Redesigning a minibinder against FliJ

Our target was the flagellar protein FliJ from the Burkholderia cepacia complex.

Target sequence: MHKFQIKEFTRELKKVASGLAKMESGNLPFMEKLSARDDVAKSLARCASMSRKIEDDFQKTTYRHNPKKLKEFSAGQDKLLRLQSRDKAVKERDAFQLYSSARQEDVRAIDAEQRTARRELLKKNPDANFNGGMVR

Starting binder sequence: MSEKEFEEFKKENAELLEEVIKEILEQARKEKEKGSSSLSSIIKRKQLELLLIMALGVLADVIPDEEKYEEYKKEFEEIFKNN

Co-folded model of the target and the binder:
């Protein structure tokens, strides 16, 4: 048995636990929360792979060699994947909406500046032709 | 590896794993204190459960003590038990 396998597994477990705690930060930007969520999912998958390898190296009956407990774990992974897919879709929709709203605010601000500039030009030079390059 | 070295290896790794198990349980308690039923909370609860199961599985390989597995899992379930 290789003692570094168990230490690496424990390190990866701590990485997942730390990532879950990081996602609870109130100051983390939304897109960084999505990235952290993806990182946690990858690390959890690595944990599952590492624990299976350790189980094989021990050549002992473990939690996942027991048919009933293996079925329960696999069902839990499937449920987690379905929940994560739903959450990812909701989070991506919310991120897109936030981005679109910010772009709309930028467009409105530009339009307002152009309308103000045009009004000021008309007050000073009622017969003036407008500069078509004000939109940029 | 000698039998003495193997027993010390198992003890050291059991201590490391139990440390993580306690961290997982602490996060589960904090999640319960939040009282949230949001999708994010449900996902985190399932992730913590799967982490605990994997940690206990490896612990069982190092120290074949099924009672510790059942005690920790029961403690986790009690934290998220509905009234």
């Amino acid at each position: 048995m290789h003692k570094f396998q168990i230490k690496e597994f424990t390190r990866e477990l701590k990485k997942v636990a730390s990532g879950l705690a990081k996602m609870e930060s109130g100051n983390l930007p939304f897109m960084e929360k999505l990235s952290a969520r993806d990182d946690v999912a990858k690390s959890l998958a690595r944990c599952a792979s590492m624990s299976r390898k350790i189980e094989d190296d021990f050549q002992k009956t473990t939690y996942r060699h027991n048919p009933k407990k293996l079925k329960e774990f696999s069902a839990g992974q499937d449920k987690l994947l379905r929940l994560q897919s739903r959450d990812k879709a909701v989070k991506e929709r919310d991120a897109f909406q936030l981005y679109s709203s910010a772009r709309q605010e930028d467009v409105r601000a530009i339009d307002a500046e152009q309308r103000t500039a045009r009004r000021e030009l008309l007050k000073k030079n009622p017969d003036a032709n407008f500069n078509g390059g004000m939109v940029r | 590896m000698s039998e003495k070295e193997f027993e010390e290896f198992k003890k050291e790794n059991a201590e490391l794993l139990e440390e993580v198990i306690k961290e997982i349980l602490e996060q589960a308690r904090k999640e319960k204190e939040k009282g949230s039923s949001s999708l994010s909370s449900i996902i985190k609860r399932k992730q913590l459960e799967l982490l605990l199961i994997m940690a206990l599985g490896v612990l069982a390989d190092v120290i074949p003590d099924e009672e510790k597995y059942e005690e920790y899992k029961k403690e986790f379930e009690e934290i998220f038990k509905n009234n």

Every structure and effect described here was predicted by a model and, however plausible, has not been verified by experiment.

We began with N13M and M54W, which, placed in the starting binder, shifted predicted binding unfavorably. In the second helix, M54 had nestled among the target's F9, L44, C47, A48 and F73. Tryptophan reached only L44 and A45 in a different pose, perhaps because its rigid ring did not fit. In the first helix, residue 13 traded target I6 for F9.

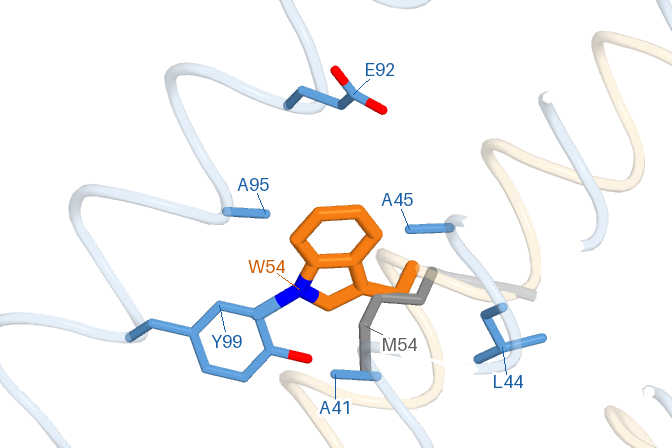
M54W near target L44 and A45, with the old side chain gray, the new one orange and target residues blue. Only one of the repeated predictions is pictured each time, with dashes for its possible hydrogen bonds; only those that persist from model to model count as bonds in the text.

Next came L50I and Y69H; relative to the working design, still our starting binder, predicted binding deteriorated sharply. L50 had rested against target F73, G76, Q77 and L80, while Y69, in the third helix, only grazed the target. The model could not place this candidate reliably, so the cause stayed unclear.

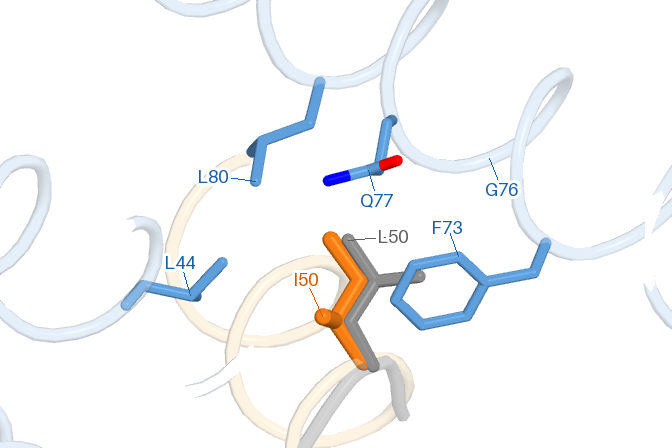
L50I beside target F73, G76, Q77 and L80.

For L50F with V58I, the prediction was a large setback. The phenylalanine slid toward target K79 and L83, and residue 58 kept target F9 and I54 but lost I6 and S51. Both swaps added bulk, which may have forced the accompanying shift in pose.

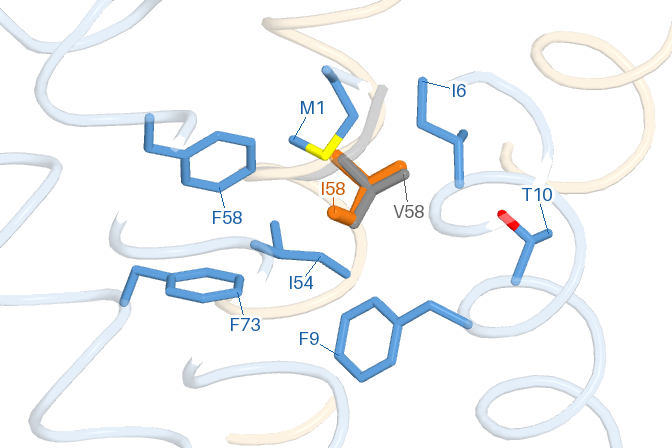
V58I among target I6, F9, I54 and F58.

Given E12Q and I43V, modelled binding dropped. Neutral glutamine gave up the salt bridge from binder E12 to target K7, and the shorter valine kept target L83 and D87 but lost Q84. Either loss could have mattered.

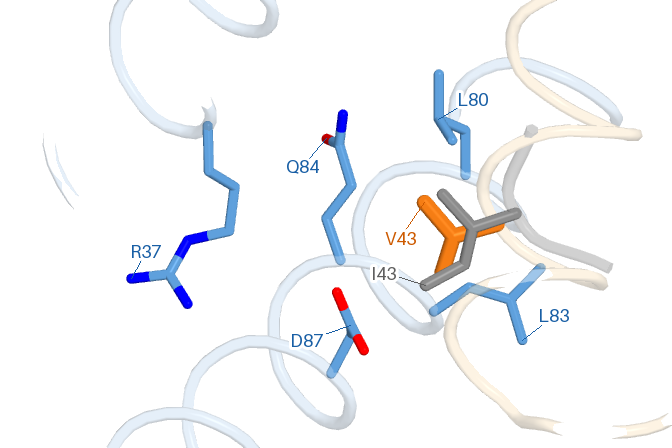
I43V near target L83, Q84 and D87.

Placing M54Q and D61R in the working design shifted predicted binding favorably. Q54 still lay against target C47 and A48, and now hydrogen-bonded to the A48 backbone, something methionine's side chain could not do. R61, like the aspartate before it, touched target F58. The pose moved, bringing the start of the binder against target H65. The hydrogen bond was an appealing explanation, though we could not separate the two swaps. This candidate became the working design.

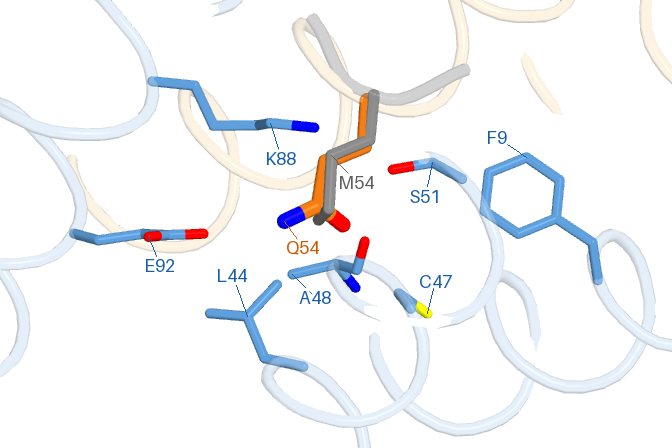
M54Q beside target C47 and A48.

Then we had E23K and R61K, and expected binding deteriorated. K61 left target F58 for A48, S51 and L81 in a shifted pose, ending up near the like charge of target R52, which may have been costly. Binder residue 23 hardly met the target in either form.

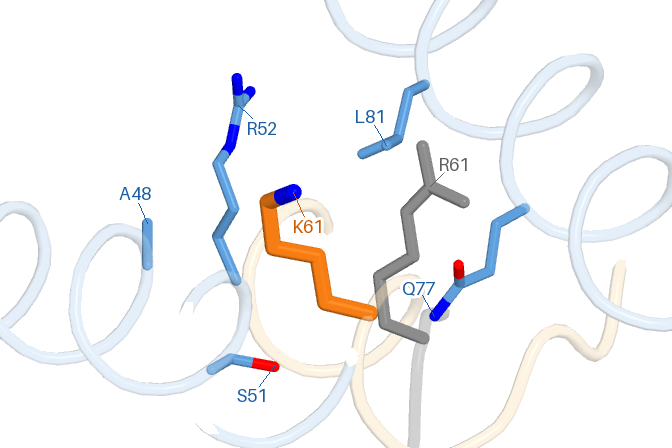
R61K near target A48, S51, R52 and L81.

R61Y with Y69L amounted to a roughly neutral change in the model. The tyrosine at 61 kept target F58 and added E55 and F73, while residue 69 lost only a glancing touch. The pose shifted and contacts with target H65 disappeared, so gains and losses may have balanced. We kept the working design.

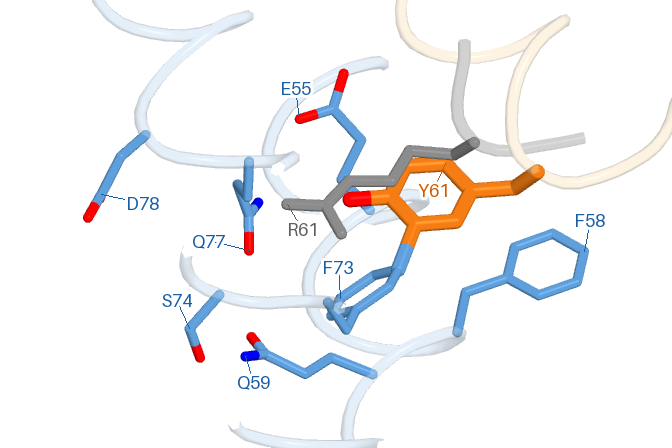
R61Y beside target E55, F58 and F73.

With N13L and Q54E, predicted binding fell steeply. Glutamate matched glutamine's shape but could not donate a hydrogen bond to the target's A48 backbone. In a shifted pose it paired with target K88, close to the repelling E92. Meanwhile, binder residue 13 moved from target I6 to F9.

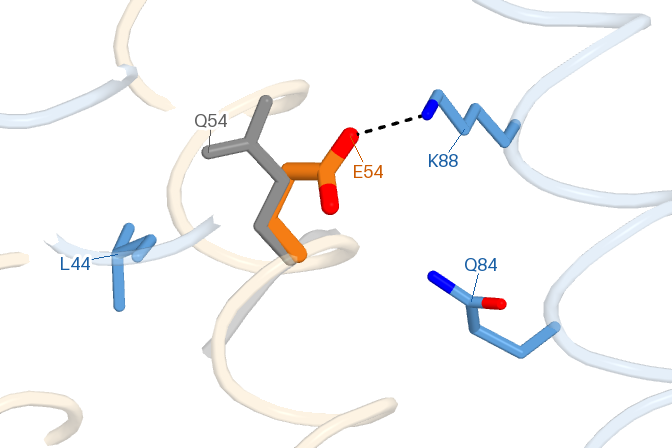
Q54E near target L44 and K88.

L39I and Q54M, introduced together, moved predicted binding in the unfavorable direction. Methionine retained target C47 and A48 without the hydrogen bond, again suggesting that the amide was useful. But binder residue 39 also loosened its hold on target A102, so the blame could have been shared.

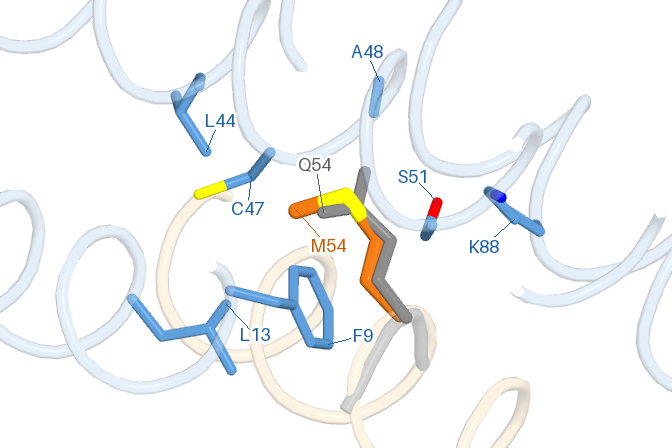
Q54M beside target C47 and A48.

Our next candidate carried R61E and E66S, and computed binding persisted about unchanged. E61 lay against target E55, F58 and Q59, and residue 66, in the third helix, had no lasting contact either way. That even a charge reversal was tolerated suggested position 61 did not need to be positive. Neither swap was kept.

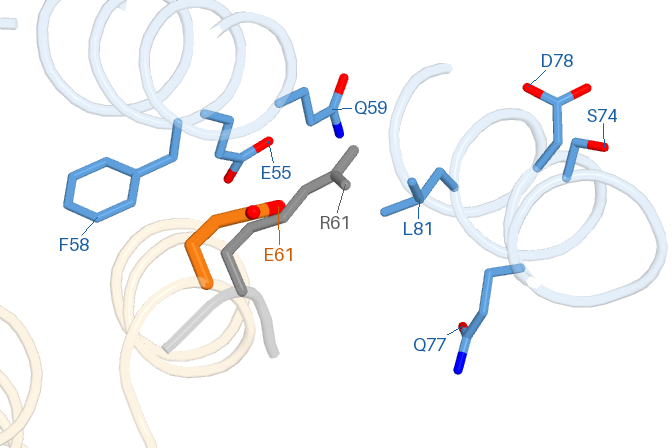
R61E beside target E55, F58 and Q59.

The forecast for L50S with Q54M was a major setback. Binder L50, by now packed against target L44 and E92, became a small polar residue that scarcely reached them, and position 54 again lost its hydrogen bond. The fall exceeded that of the earlier Q54M candidate, hinting that leucine's nonpolar bulk mattered.

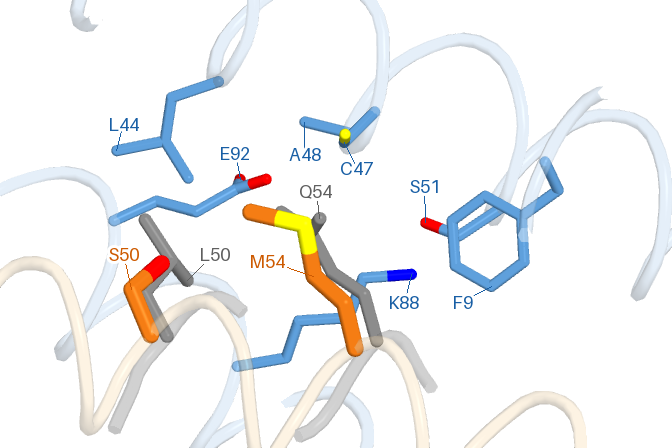
Q54M and L50S near target L44, C47, A48 and E92.

Given L17Y and I53F, modelled binding dropped a long way. In the first helix, Y17 added target T10 and L13 to its contact with F9, but in the second, residue 53 left target K88 and K91 for G76. The two rings may have been too large for the earlier pose.

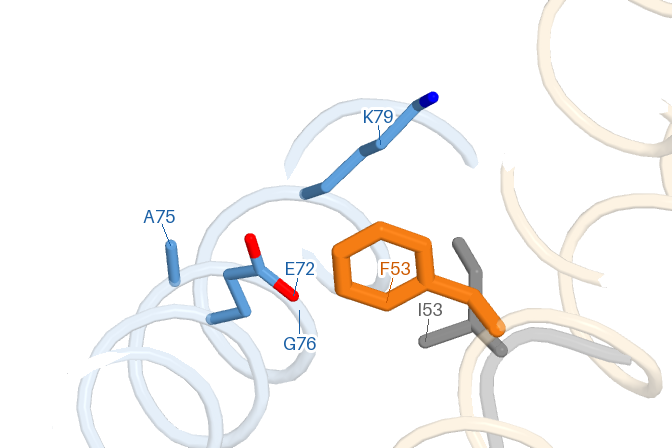
I53F near target G76.

E3M and A60P, placed in the working design, left predicted binding about where it was. Binder residue 3 lost target H65, and residue 60 lost a faint contact with Q77. Proline usually disrupts a helix, and the contacts did not explain its tolerance here. We carried neither forward.

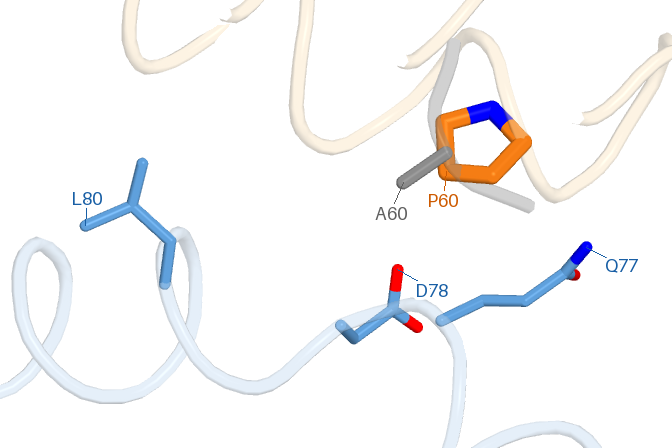
A60P near target Q77, D78 and L80.

We then saw N13Y and L51V, for which expected binding deteriorated greatly. Binder L51 had filled a hydrophobic patch formed by target L13, V16, L44 and C47. In a shifted pose, the shorter valine sat by M23, R37 and V40 instead. Y13 gained a hydrogen bond to the target's Q5 backbone and more packing, apparently without compensating.

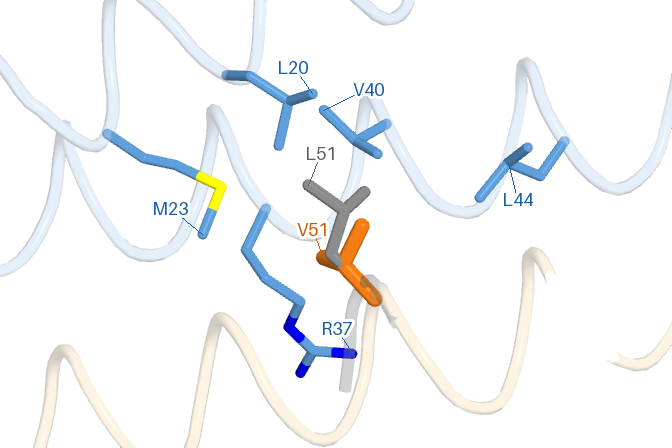
L51V near target M23, R37 and V40.

For V20A with I43L, the prediction was an improvement. In the first helix, alanine kept target K14 and released T10 and L13. In the second, leucine kept target L98 and exchanged A102 for Y99. Nearby, binder S40 gained a hydrogen bond to target R37, and binder L39 reached S101. Perhaps the helices settled more comfortably, though neither swap could claim that alone. This became the working design.

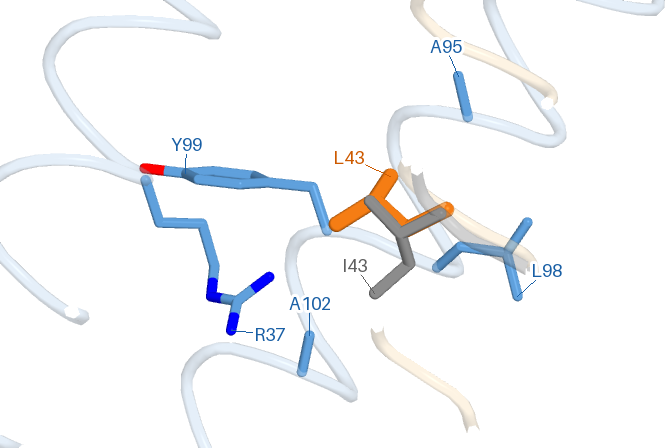
I43L beside target L98, Y99 and A102.

With L17A and L51I, predicted binding plunged. Binder L17 had covered target F9, and L51 the patch around target L13 and L44. No reliable pose emerged, but shortening one leucine and moving the other's branch point plausibly spoiled that hydrophobic fit.

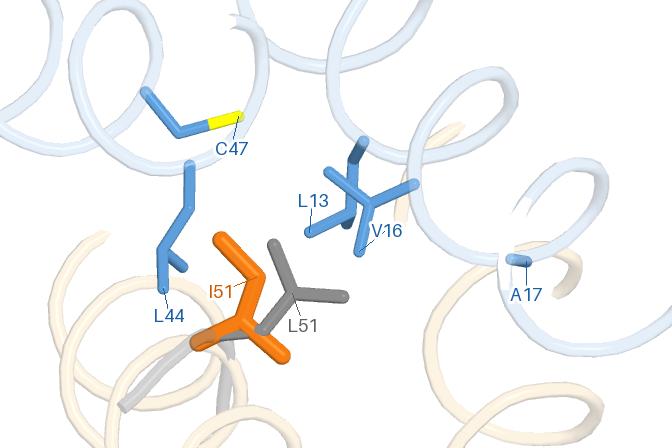
L51I among target L13, V16, L44 and C47.

Q47M and E49R, put into the working design, shifted computed binding very unfavorably. Methionine preserved glutamine's packing on target L20 and L44. Arginine, however, lost the salt bridge from binder E49 to target K91 and found no stable partner, making the charge reversal the likelier culprit.

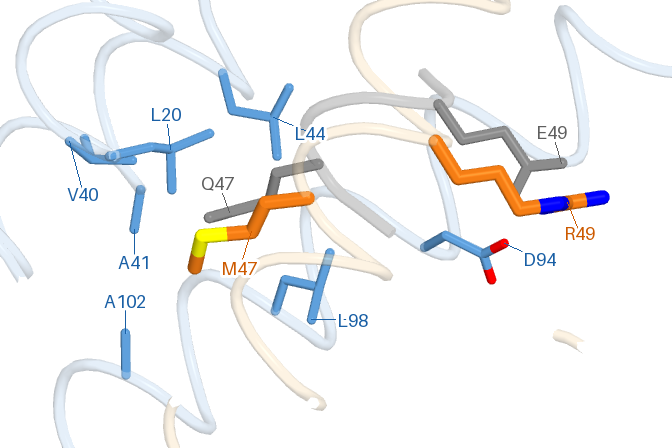
Q47M and E49R with target L20, L44, D94 and L98.

For Q27M and A55L, predicted binding deteriorated severely. Binder Q27 had hydrogen-bonded to the backbone of target A17 and A21, and A55 had sat against target L13. Lost hydrogen bonds or crowding could have been responsible, but the pose was too uncertain to tell.

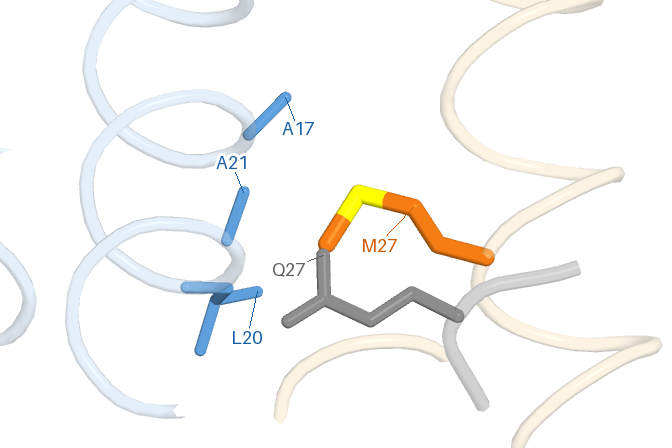
Q27M beside target A17, L20 and A21.

K44D with V58A came out as a large predicted setback. Binder K44 had packed on target L20 and paired with E24; in a different pose, aspartate paired with target R37 instead. Alanine at 58 lost valine's contacts with target I6, F9, S51 and I54. Two anchors had apparently gone at once.

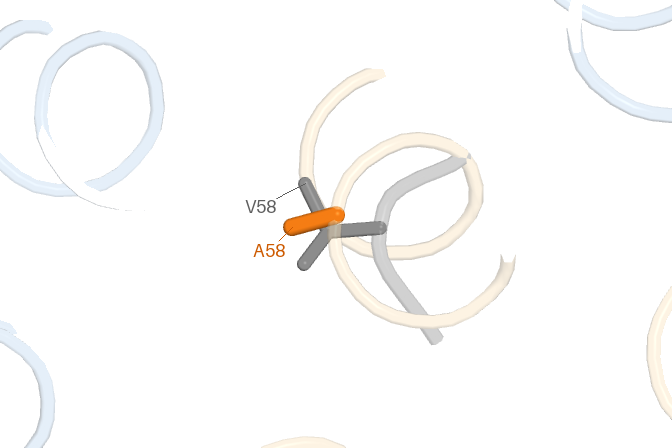
V58A, with no target residue close enough to be drawn.

The best design overall therefore carried V20A, I43L, M54Q and D61R. It was predicted to bind far better than the starting binder, with a confidently modelled interface.

Final binder sequence: MSEKEFEEFKKENAELLEEAIKEILEQARKEKEKGSSSLSSILKRKQLELLLIQALGVLARVIPDEEKYEEYKKEFEEIFKNN

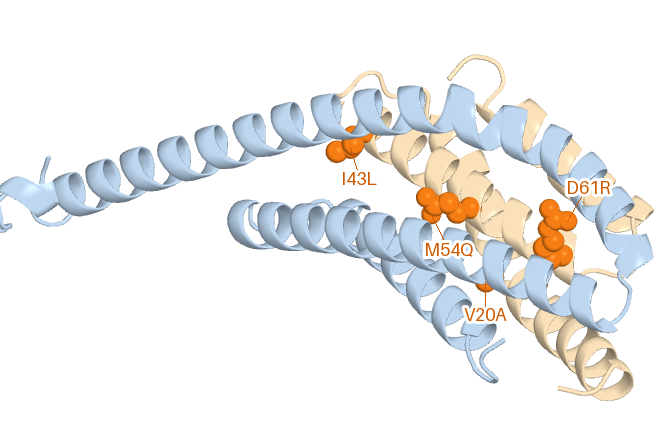
The final complex, with the target pale blue, the binder pale orange and the changed side chains as orange spheres.

So what did this target want? Because swaps came in pairs, our answers were inferences. The predictions favored a closely fitted hydrophobic core on the binder: L17 on target F9, L50 and L51 around target L44, and V58 against target I6, F9 and I54. They also favored a small alanine at binder position 20 together with leucine at 43, against target L98 and Y99.

Around that core, the predictions favored glutamines at binder positions 27 and 54, hydrogen-bonding to the target backbone, a positive residue at 44 for target E24, and a negative one at 49 for target K91. Position 61, by target F58, tolerated arginine, tyrosine or glutamate, though the lysine candidate fared worse. What the predictions told us to avoid was enlarging, shrinking or rebranching the core side chains, removing those amides, and reversing the charges at 44 and 49.